Scientist: The target is a probable bacterial inosine/xanthosine triphosphatase: MRPGPTSDASDRERSPIFAVGSENPVKIASVLDAVRRFWPGARVVGVAMDSSVPAQPLSDHETRQGALARARGALDSVQQASHGVGLEGGVLDLGDEMWATAWVVVVSRDGRTGAGKTGQFALPAALAALVRQGAELGEADDLFFRCQGSKRREGAIGLLSNGQLTRRRLYEHGVLFALLPFVRPELYAKTVASSDRRSGGQEAGRRPLRRRAPR

The starting minibinder is: MPEVIVVEYALGEDYTLESYKDENGELKEDVLEFLDEGLGDPDAVDDMTFDEFLRAADLDDPDNSPEYRRMLEALYEEYRRERRREEERDRD

The two are predicted to dock like this:
């Protein structure tokens, strides 16, 4: 039996839409995996966005700014979304070491932001040398690991771990960290009216996730 | 601004196969990375049915429309061709 018009149309706060500033399915999957841990009915929308930083950011500041720009652009592009999400990979060159990492920024329409940095890992010196010579990390990965016979497209973390770690899981952790101000907004509030906290405000609907027909 | 498509999965239902290809007509690197991660061993695709591929890539859903399943089947066939081409290049 086909159900009538979706009874959940009025339940968008239980089923929020997150606009992701990328069409990269690894990033989209990471966001979806993360948001559904807090909002089981959440949906995501991928939108192509230009980063406002160099193709390979070389500092945490640049990387975070790129993620912020993607998050804001995505939210502006998707009117039905309540949040925008930006993910930006980058490297940290410490001279004697180079580390790979990524930043995630989540923004909401009321101007709140959350940010998270993924775990980071040291690159092999030969790979770092390629990046210092101007190769983007993805290009350096391809060159370095094709010589090693890799059959997988998994970025540095996947190739170095023989597939035991993936960019999808790495990004997911960054998204989880960026979501914390939206999971516990009462704990992140800058202005606290303690008497108002007794009202027991509702953050998200607790209704069971219902199965929806695909579009 | 590109048109926005609401998706419930990592690969959007309203995308065509051409949306996942680069300017050379080959599958985009980020699409290949997503599929490779799902399968764990990309060479395994030669021994998979389409339904096994969908389960491994986390794309199997009984509510998938017939149009989406057709796009996914075209994607599956293109992924198999791409992996075979890479295997042949690596042998040479």
């Amino acid at each position: 039996m086909r159900p009538g018009p979706t009874s959940d149309a009025s339940d968008r706060e239980r089923s929020p839409i997150f606009a992701v500033g990328s069409e990269n399915p690894v990033k989209i999957a990471s966001v979806l995996d993360a948001v559904r841990r807090f909002w089981p009915g959440a949906r995501v929308v991928g939108v192509a966005m230009d980063s406002s930083v160099p193709a390979q950011p070389l500092s945490d500041h640049e990387t975070r700014q790129g993620a912020l720009a993607r998050a804001r652009g995505a939210l502006d592009s998707v009117q039905q979304a309540s949040h925008g999400v930006g993910l930006e990979g980058g490297v940290l060159d410490l001279g004697d070491e180079m580390w790979a990492t990524a930043w995630v920024v989540v923004v909401s329409r009321d101007g709140r932001t959350g940010a998270g940095k993924t775990g980071q890992f040291a690159l092999p010196a030969a790979l770092a040398a390629l990046v210092r010579q101007g190769a983007e990390l993805g290009e350096a990965d391809d060159l370095f690991f094709r010589c090693q016979g890799s059959k997988r497209r998994e970025g540095a973390i996947g190739l170095l771990s023989n597939g035991q770690l993936t960019r999808r899981r790495l990004y997911e952790h960054g998204v989880l960290f960026a979501l914390l101000p939206f999971v516990r907004p009462e704990l992140y509030a800058k202005t606290v009216a303690s008497s108002d906290r007794r009202s027991g405000g509702q953050e998200a609907g607790r209704r069971p996730l219902r199965r929806r027909a695909p579009r | 601004m590109p048109e926005v498509i609401v998706v419930e999965y990592a690969l959007g239902e309203d995308y065509t196969l051409e949306s996942y290809k680069d300017e050379n007509g080959e599958l985009k690197e980020d699409v290949l990375e997503f599929l490779d991660e799902g399968l764990g061993d990309p060479d395994a695709v030669d021994d998979m049915t389409f339904d096994e591929f969908l389960r491994a890539a986390d794309l199997d859903d009984p509510d998938n429309s017939p149009e989406y399943r057709r796009m996914l089947e075209a994607l599956y066939e293109e992924y198999r061709r791409e992996r075979r081409r890479e295997e042949e290049r690596d042998r040479d």

Colleague: All the structures and binding effects we discuss are computed predictions rather than measurements.

Scientist: Would you expect Glu29Asp in the binder to destabilise the complex?

Colleague: No, predicted stability stays about the same, and the start remains the incumbent. Glu29, in the first helix, forms a salt bridge with target Arg153. The shorter aspartate still touches that arginine but loses the bridge. The pose shifts and binder Ala10 meets target Pro25, which may compensate.

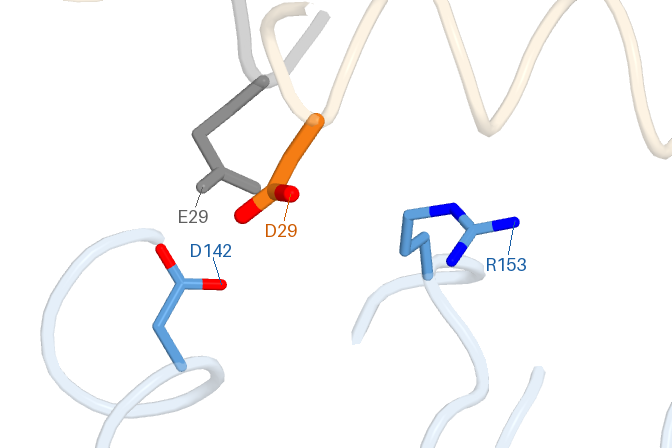
Glu29Asp, with the old side chain gray, the new one orange, and target Asp142 and Arg153 blue. In every panel, a dashed line is a polar contact in that particular model; the text goes by what most predictions agree on, which may be fewer bonds.

Scientist: True or false: Val4Leu+Gly40Leu would cost some binding.

Colleague: True, predicted binding falls. Of these loop residues, Val4 has no steady contact, while Gly40 makes a backbone hydrogen bond to target Arg152. Leucine might distort that loop, but the variant has no reliable pose, and neither mutation can be singled out.

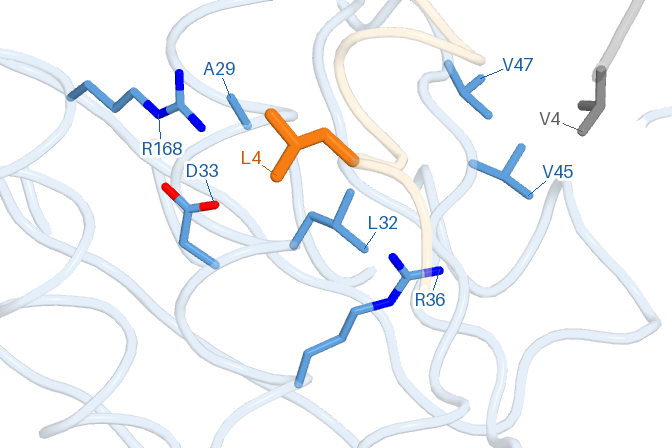
Val4Leu laid onto the earlier pose, with target residues including Leu32, Arg36 and Val45.

Scientist: Give a verdict on Glu33Asp+Asp41Thr: tighter, looser or the same?

Colleague: Looser, by prediction, with an uncertain pose. Binder Glu33 reaches from the first helix across target Val26, Arg153 and Glu154 and pairs with Arg167, whereas binder Asp41 only grazes target Arg152. Lost reach at position 33 is a plausible cause, though it isn't isolated.

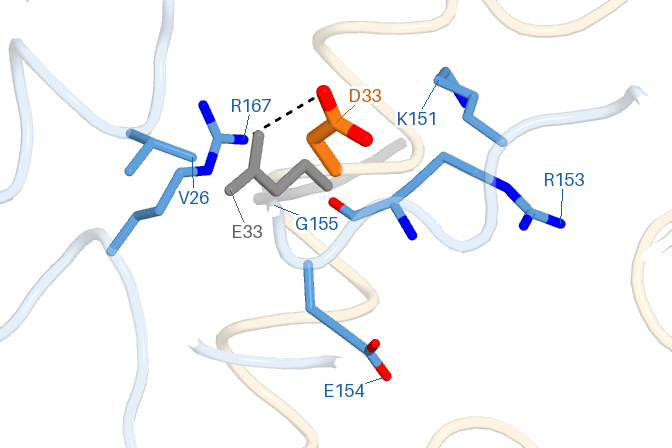
Glu33Asp, with target residues including Val26, Arg153, Glu154 and Arg167.

Scientist: Would you expect Glu13Leu+Glu29Asp to destabilise the complex?

Colleague: Yes, it is likely destabilised, and no dependable pose emerges. Glu29Asp alone is tolerated beside target Arg153, which points to Glu13Leu or the combination. Binder Glu13 sits in a loop with no steady target partner, so contacts don't explain the loss.

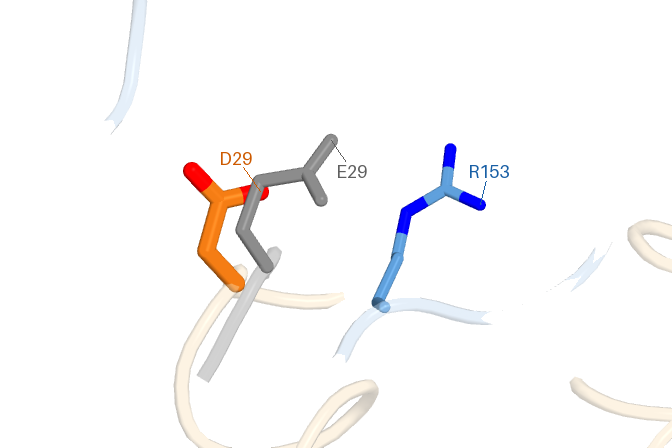
Glu29Asp laid onto the earlier pose, with target Arg153.

Scientist: True or false: Asp63Trp would weaken binding.

Colleague: True, binding is predicted to drop. A small acid becomes a bulky aromatic in a loop that has no consistent contact with the target. The variant can't be placed confidently, and the cause is unclear.

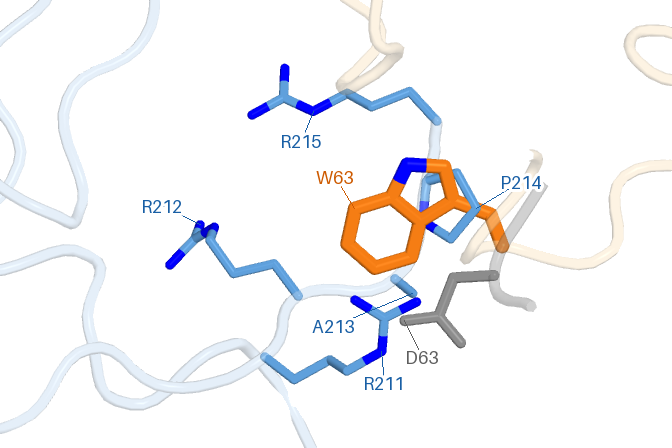
Asp63Trp laid onto the earlier pose, with target Arg211 through Arg215.

Scientist: Your verdict on Met1Gln+Asp30Gly: tighter, looser or the same?

Colleague: Likely looser, with the pose unresolved. Met1 has no regular partner, but Asp30 rests against target Asn24 and Pro25. Glycine removes that side chain and may loosen the first helix, although Met1Gln could contribute too.

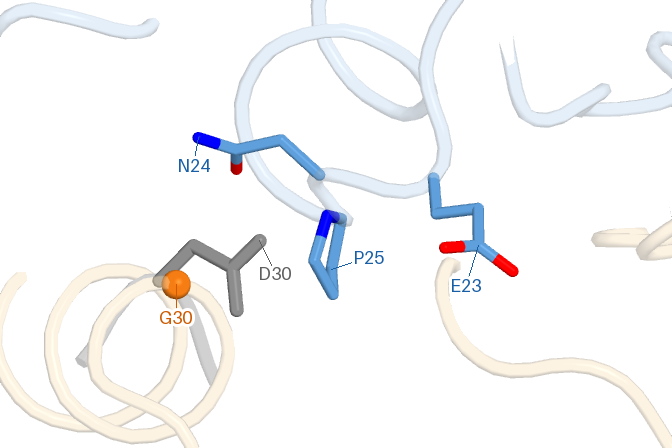
Asp30Gly, with target Glu23, Asn24 and Pro25.

Scientist: Would you expect Glu8Gly to destabilise the complex?

Colleague: No, it is likely stabilised, and this variant becomes the incumbent. Glu8, in the N-terminal loop, only brushes target Arg43, and glycine lightly touches target Leu32, Arg36 and Val44. The gains lie nearby: binder Val6 settles against target Arg43, and binder Ala10 against target Pro25. Glycine's small size and flexibility may let its neighbours fit better.

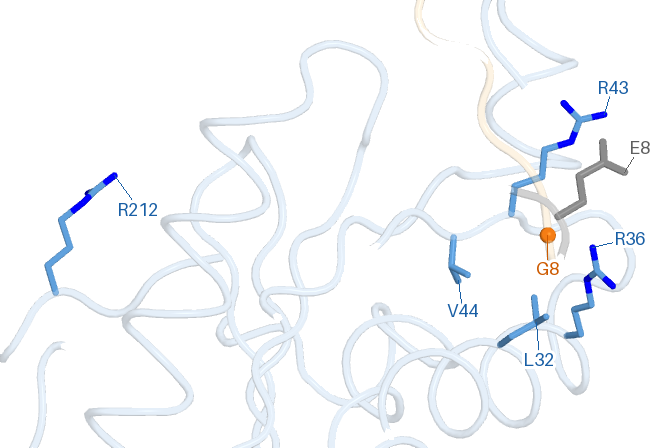
Glu8Gly, with target residues including Leu32, Arg36, Arg43 and Val44.

Scientist: True or false: Asp30Tyr+Glu33Lys would cost binding.

Colleague: True, and the predicted loss is large. With no trustworthy pose, I can only infer why. Lysine puts a positive charge where Glu33 pairs with target Arg167, and tyrosine may crowd target Asn24 and Pro25, where Asp30 fits. Either or both could be responsible.

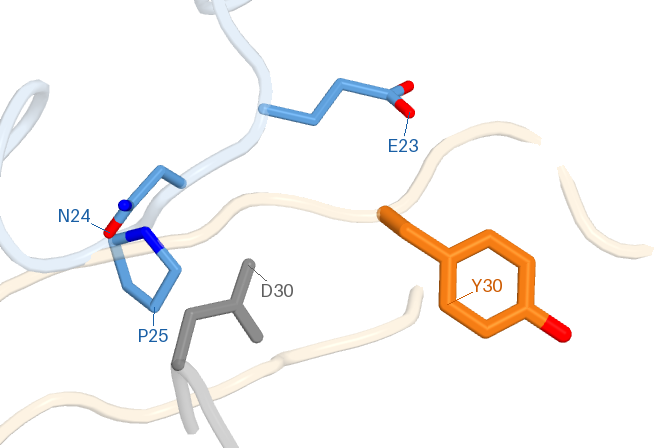
Asp30Tyr laid onto the earlier pose, with target Glu23, Asn24 and Pro25.

Scientist: Tighter, looser or the same for Tyr15Glu+Asp58Arg?

Colleague: Looser is the prediction, and the placement is uncertain. In the incumbent's loops, Tyr15 hydrogen-bonds to target Glu23, and Asp58 forms a salt bridge with target Arg168, despite lying near target Asp33. Each mutation would confront a former partner with a like charge, so repulsion is plausible at both sites.

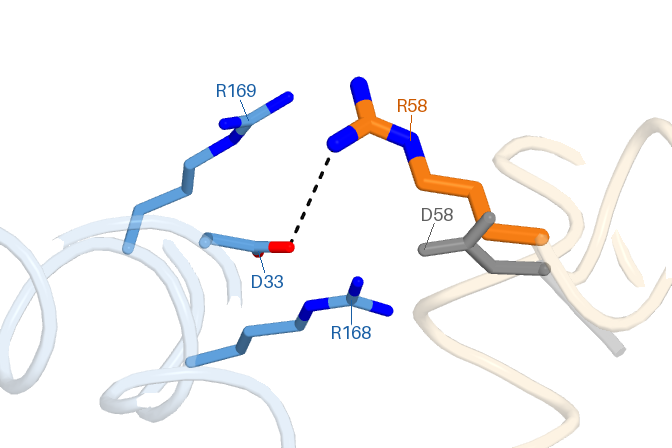
Asp58Arg, with target Asp33, Arg168 and Arg169.

Scientist: Would you expect Leu11Ile to destabilise the complex?

Colleague: Yes, it likely does. Leu11 lies against target Pro25, while isoleucine, in a shifted pose, just skims target Val45 and Val78. Binder Val6 leaves target Arg43, and binder Ala10 leaves target Pro25 and Ala29. Both side chains are hydrophobic, so branching nearer the backbone may be what disturbs this loop.

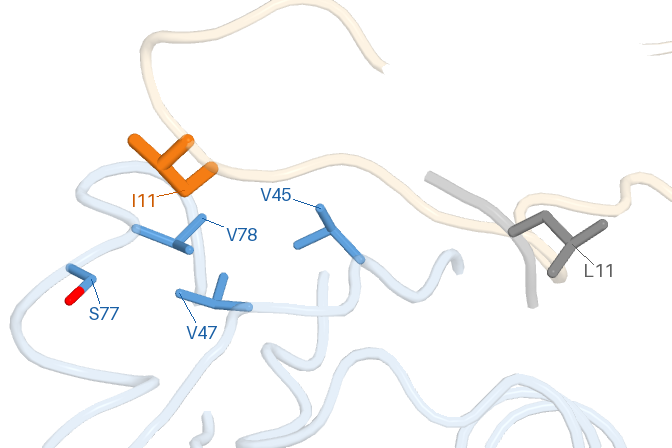
Leu11Ile, with the old binder laid onto the new pose and target Val45, Val47, Ser77 and Val78.

Scientist: True or false: Glu29Ser would give up some binding.

Colleague: True, predicted binding falls sharply, leaving no convincing pose. Serine is short and neutral, so it cannot replace the salt bridge to target Arg153. Aspartate also loses that bridge in the starting design, yet is tolerated, which suggests that negative charge or packing here matters more than one particular bridge.

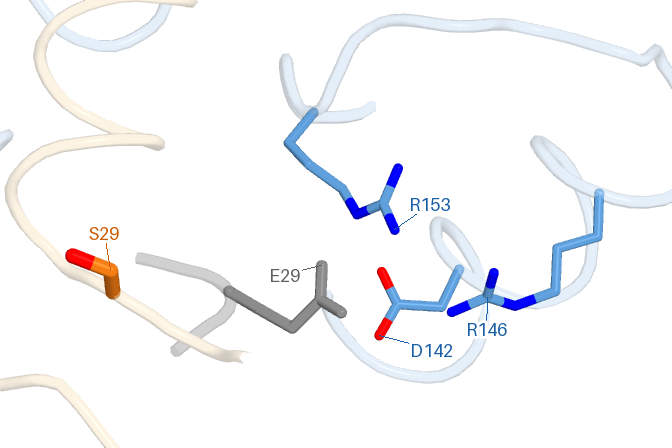
Glu29Ser laid onto the earlier pose, with target Asp142, Arg146 and Arg153.

Scientist: Give a verdict on Glu3Tyr+Pro42Gln: tighter, looser or the same?

Colleague: Looser, as modelled. Position 3 has no steady contact either way. Pro42, in the second helix, leans on target Arg152, and glutamine gives that up. The pose shifts: binder Glu37 gains a hydrogen bond to target Thr166, but binder Val6 and Ala10 lose their packing, which may outweigh it.

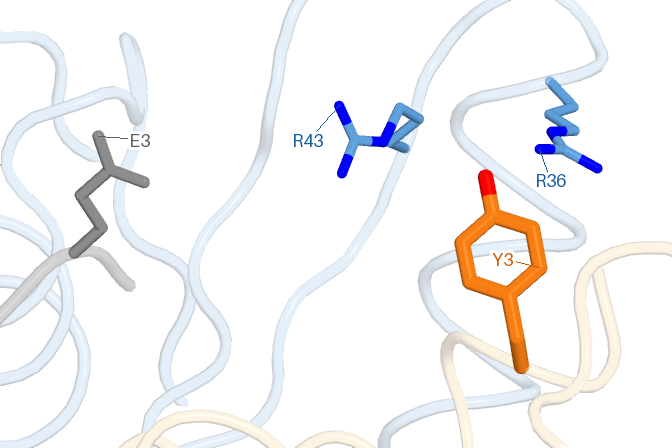
Glu3Tyr, with the old binder laid onto the new pose and target Arg36 and Arg43.

Scientist: Would you expect Tyr15Lys+Glu29Asp to destabilise the complex?

Colleague: No, it is likely stabilised, and both join Glu8Gly in the incumbent. Lys15 replaces tyrosine's hydrogen bond to target Glu23 with a salt bridge. Asp29 loses glutamate's packing against target Arg153 but here keeps the bridge. Since Glu29Asp alone changes little, lysine probably drives the gain, though that comparison lacks Glu8Gly.

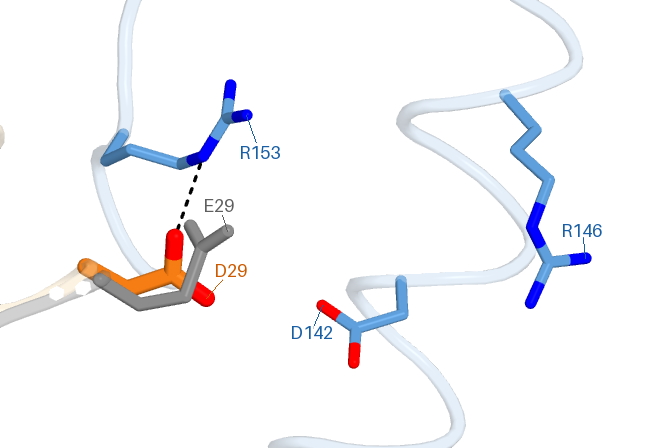
Glu29Asp, with target Asp142, Arg146 and Arg153.

Scientist: True or false: Val7Trp+Tyr9Asn would cost binding.

Colleague: False; predicted binding improves greatly, and both enter the incumbent. Val7 shares a backbone-to-backbone hydrogen bond with target Val44. Tryptophan keeps it, adds a backbone hydrogen bond to target Arg43, and covers target Ile28, Val44, Val45 and Gly46, a largely nonpolar patch suited to a broad ring. Asn9, like tyrosine, only grazes target Ile28, Leu32 and Val44. Meanwhile, binder Asp36 and Arg83 lose hydrogen bonds to the target backbone at Arg153 and Lys151, respectively. The contacts suggest tryptophan matters most, but no variant separates the pair.

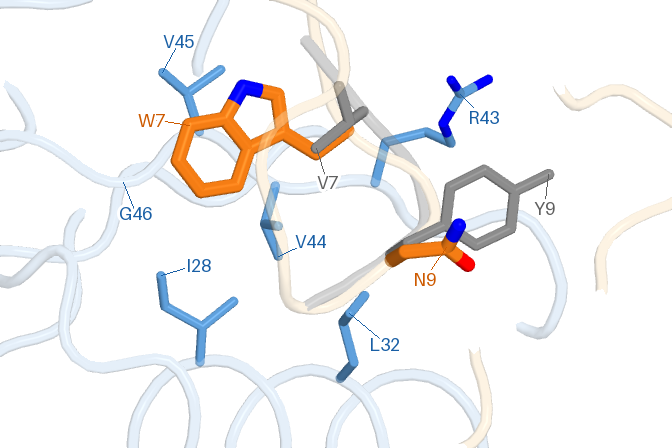
Val7Trp+Tyr9Asn, with target Ile28, Leu32 and Arg43 through Gly46.

Scientist: Your verdict on Glu3Leu: tighter, looser or the same?

Colleague: About the same, by prediction, so the incumbent stays. Glu3 hardly reaches target Gln80, while leucine rests against it. A nonpolar contact with a polar loop residue, so near the binder's terminus, may be worth little.

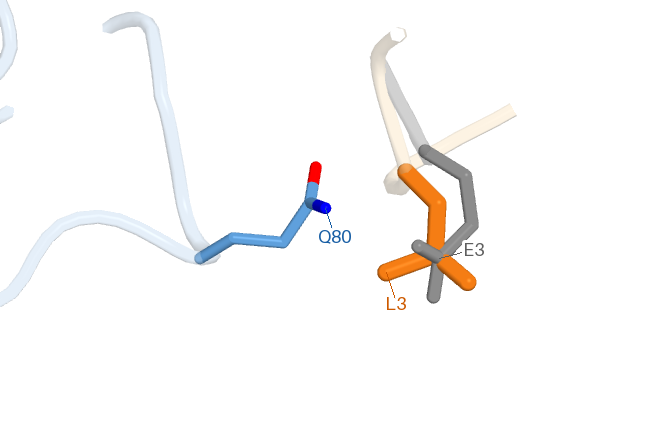
Glu3Leu, with target Gln80.

Scientist: Which design comes out best overall?

Colleague: The one carrying Val7Trp+Glu8Gly+Tyr9Asn+Tyr15Lys+Glu29Asp. Its interface is confidently modelled, and it is predicted to bind far better than the start.

Its sequence is: MPEVIVWGNALGEDKTLESYKDENGELKDDVLEFLDEGLGDPDAVDDMTFDEFLRAADLDDPDNSPEYRRMLEALYEEYRRERRREEERDRD

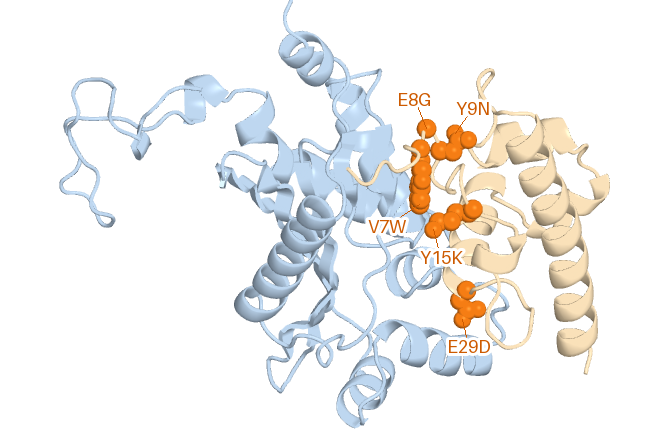
The whole final complex, with the target pale blue, the binder pale orange and side chains that differ from the start as orange spheres.

Scientist: So what does this target want from a binder?

Colleague: The predictions favor a close-fitting N-terminal loop: Val4, Val6 and a large aromatic at position 7 along the target strand around Val45, glycine at 8, and Ala10 and Leu11 against target Pro25. Binder Asp30 and Phe34 meet that proline too.

They also favor complementary charges: binder acids at 29 and 86 for target Arg153, at 33 for Arg167, and at 37 and 58 for Arg168, plus lysine at 15 for target Glu23.

They disfavor serine at 29, isoleucine at 11 and tryptophan at 63. Less certainly, because those mutations come in pairs, they argue against shortening binder Glu33, replacing its Asp30, Gly40 or Pro42, and facing the target's charged residues with like charges.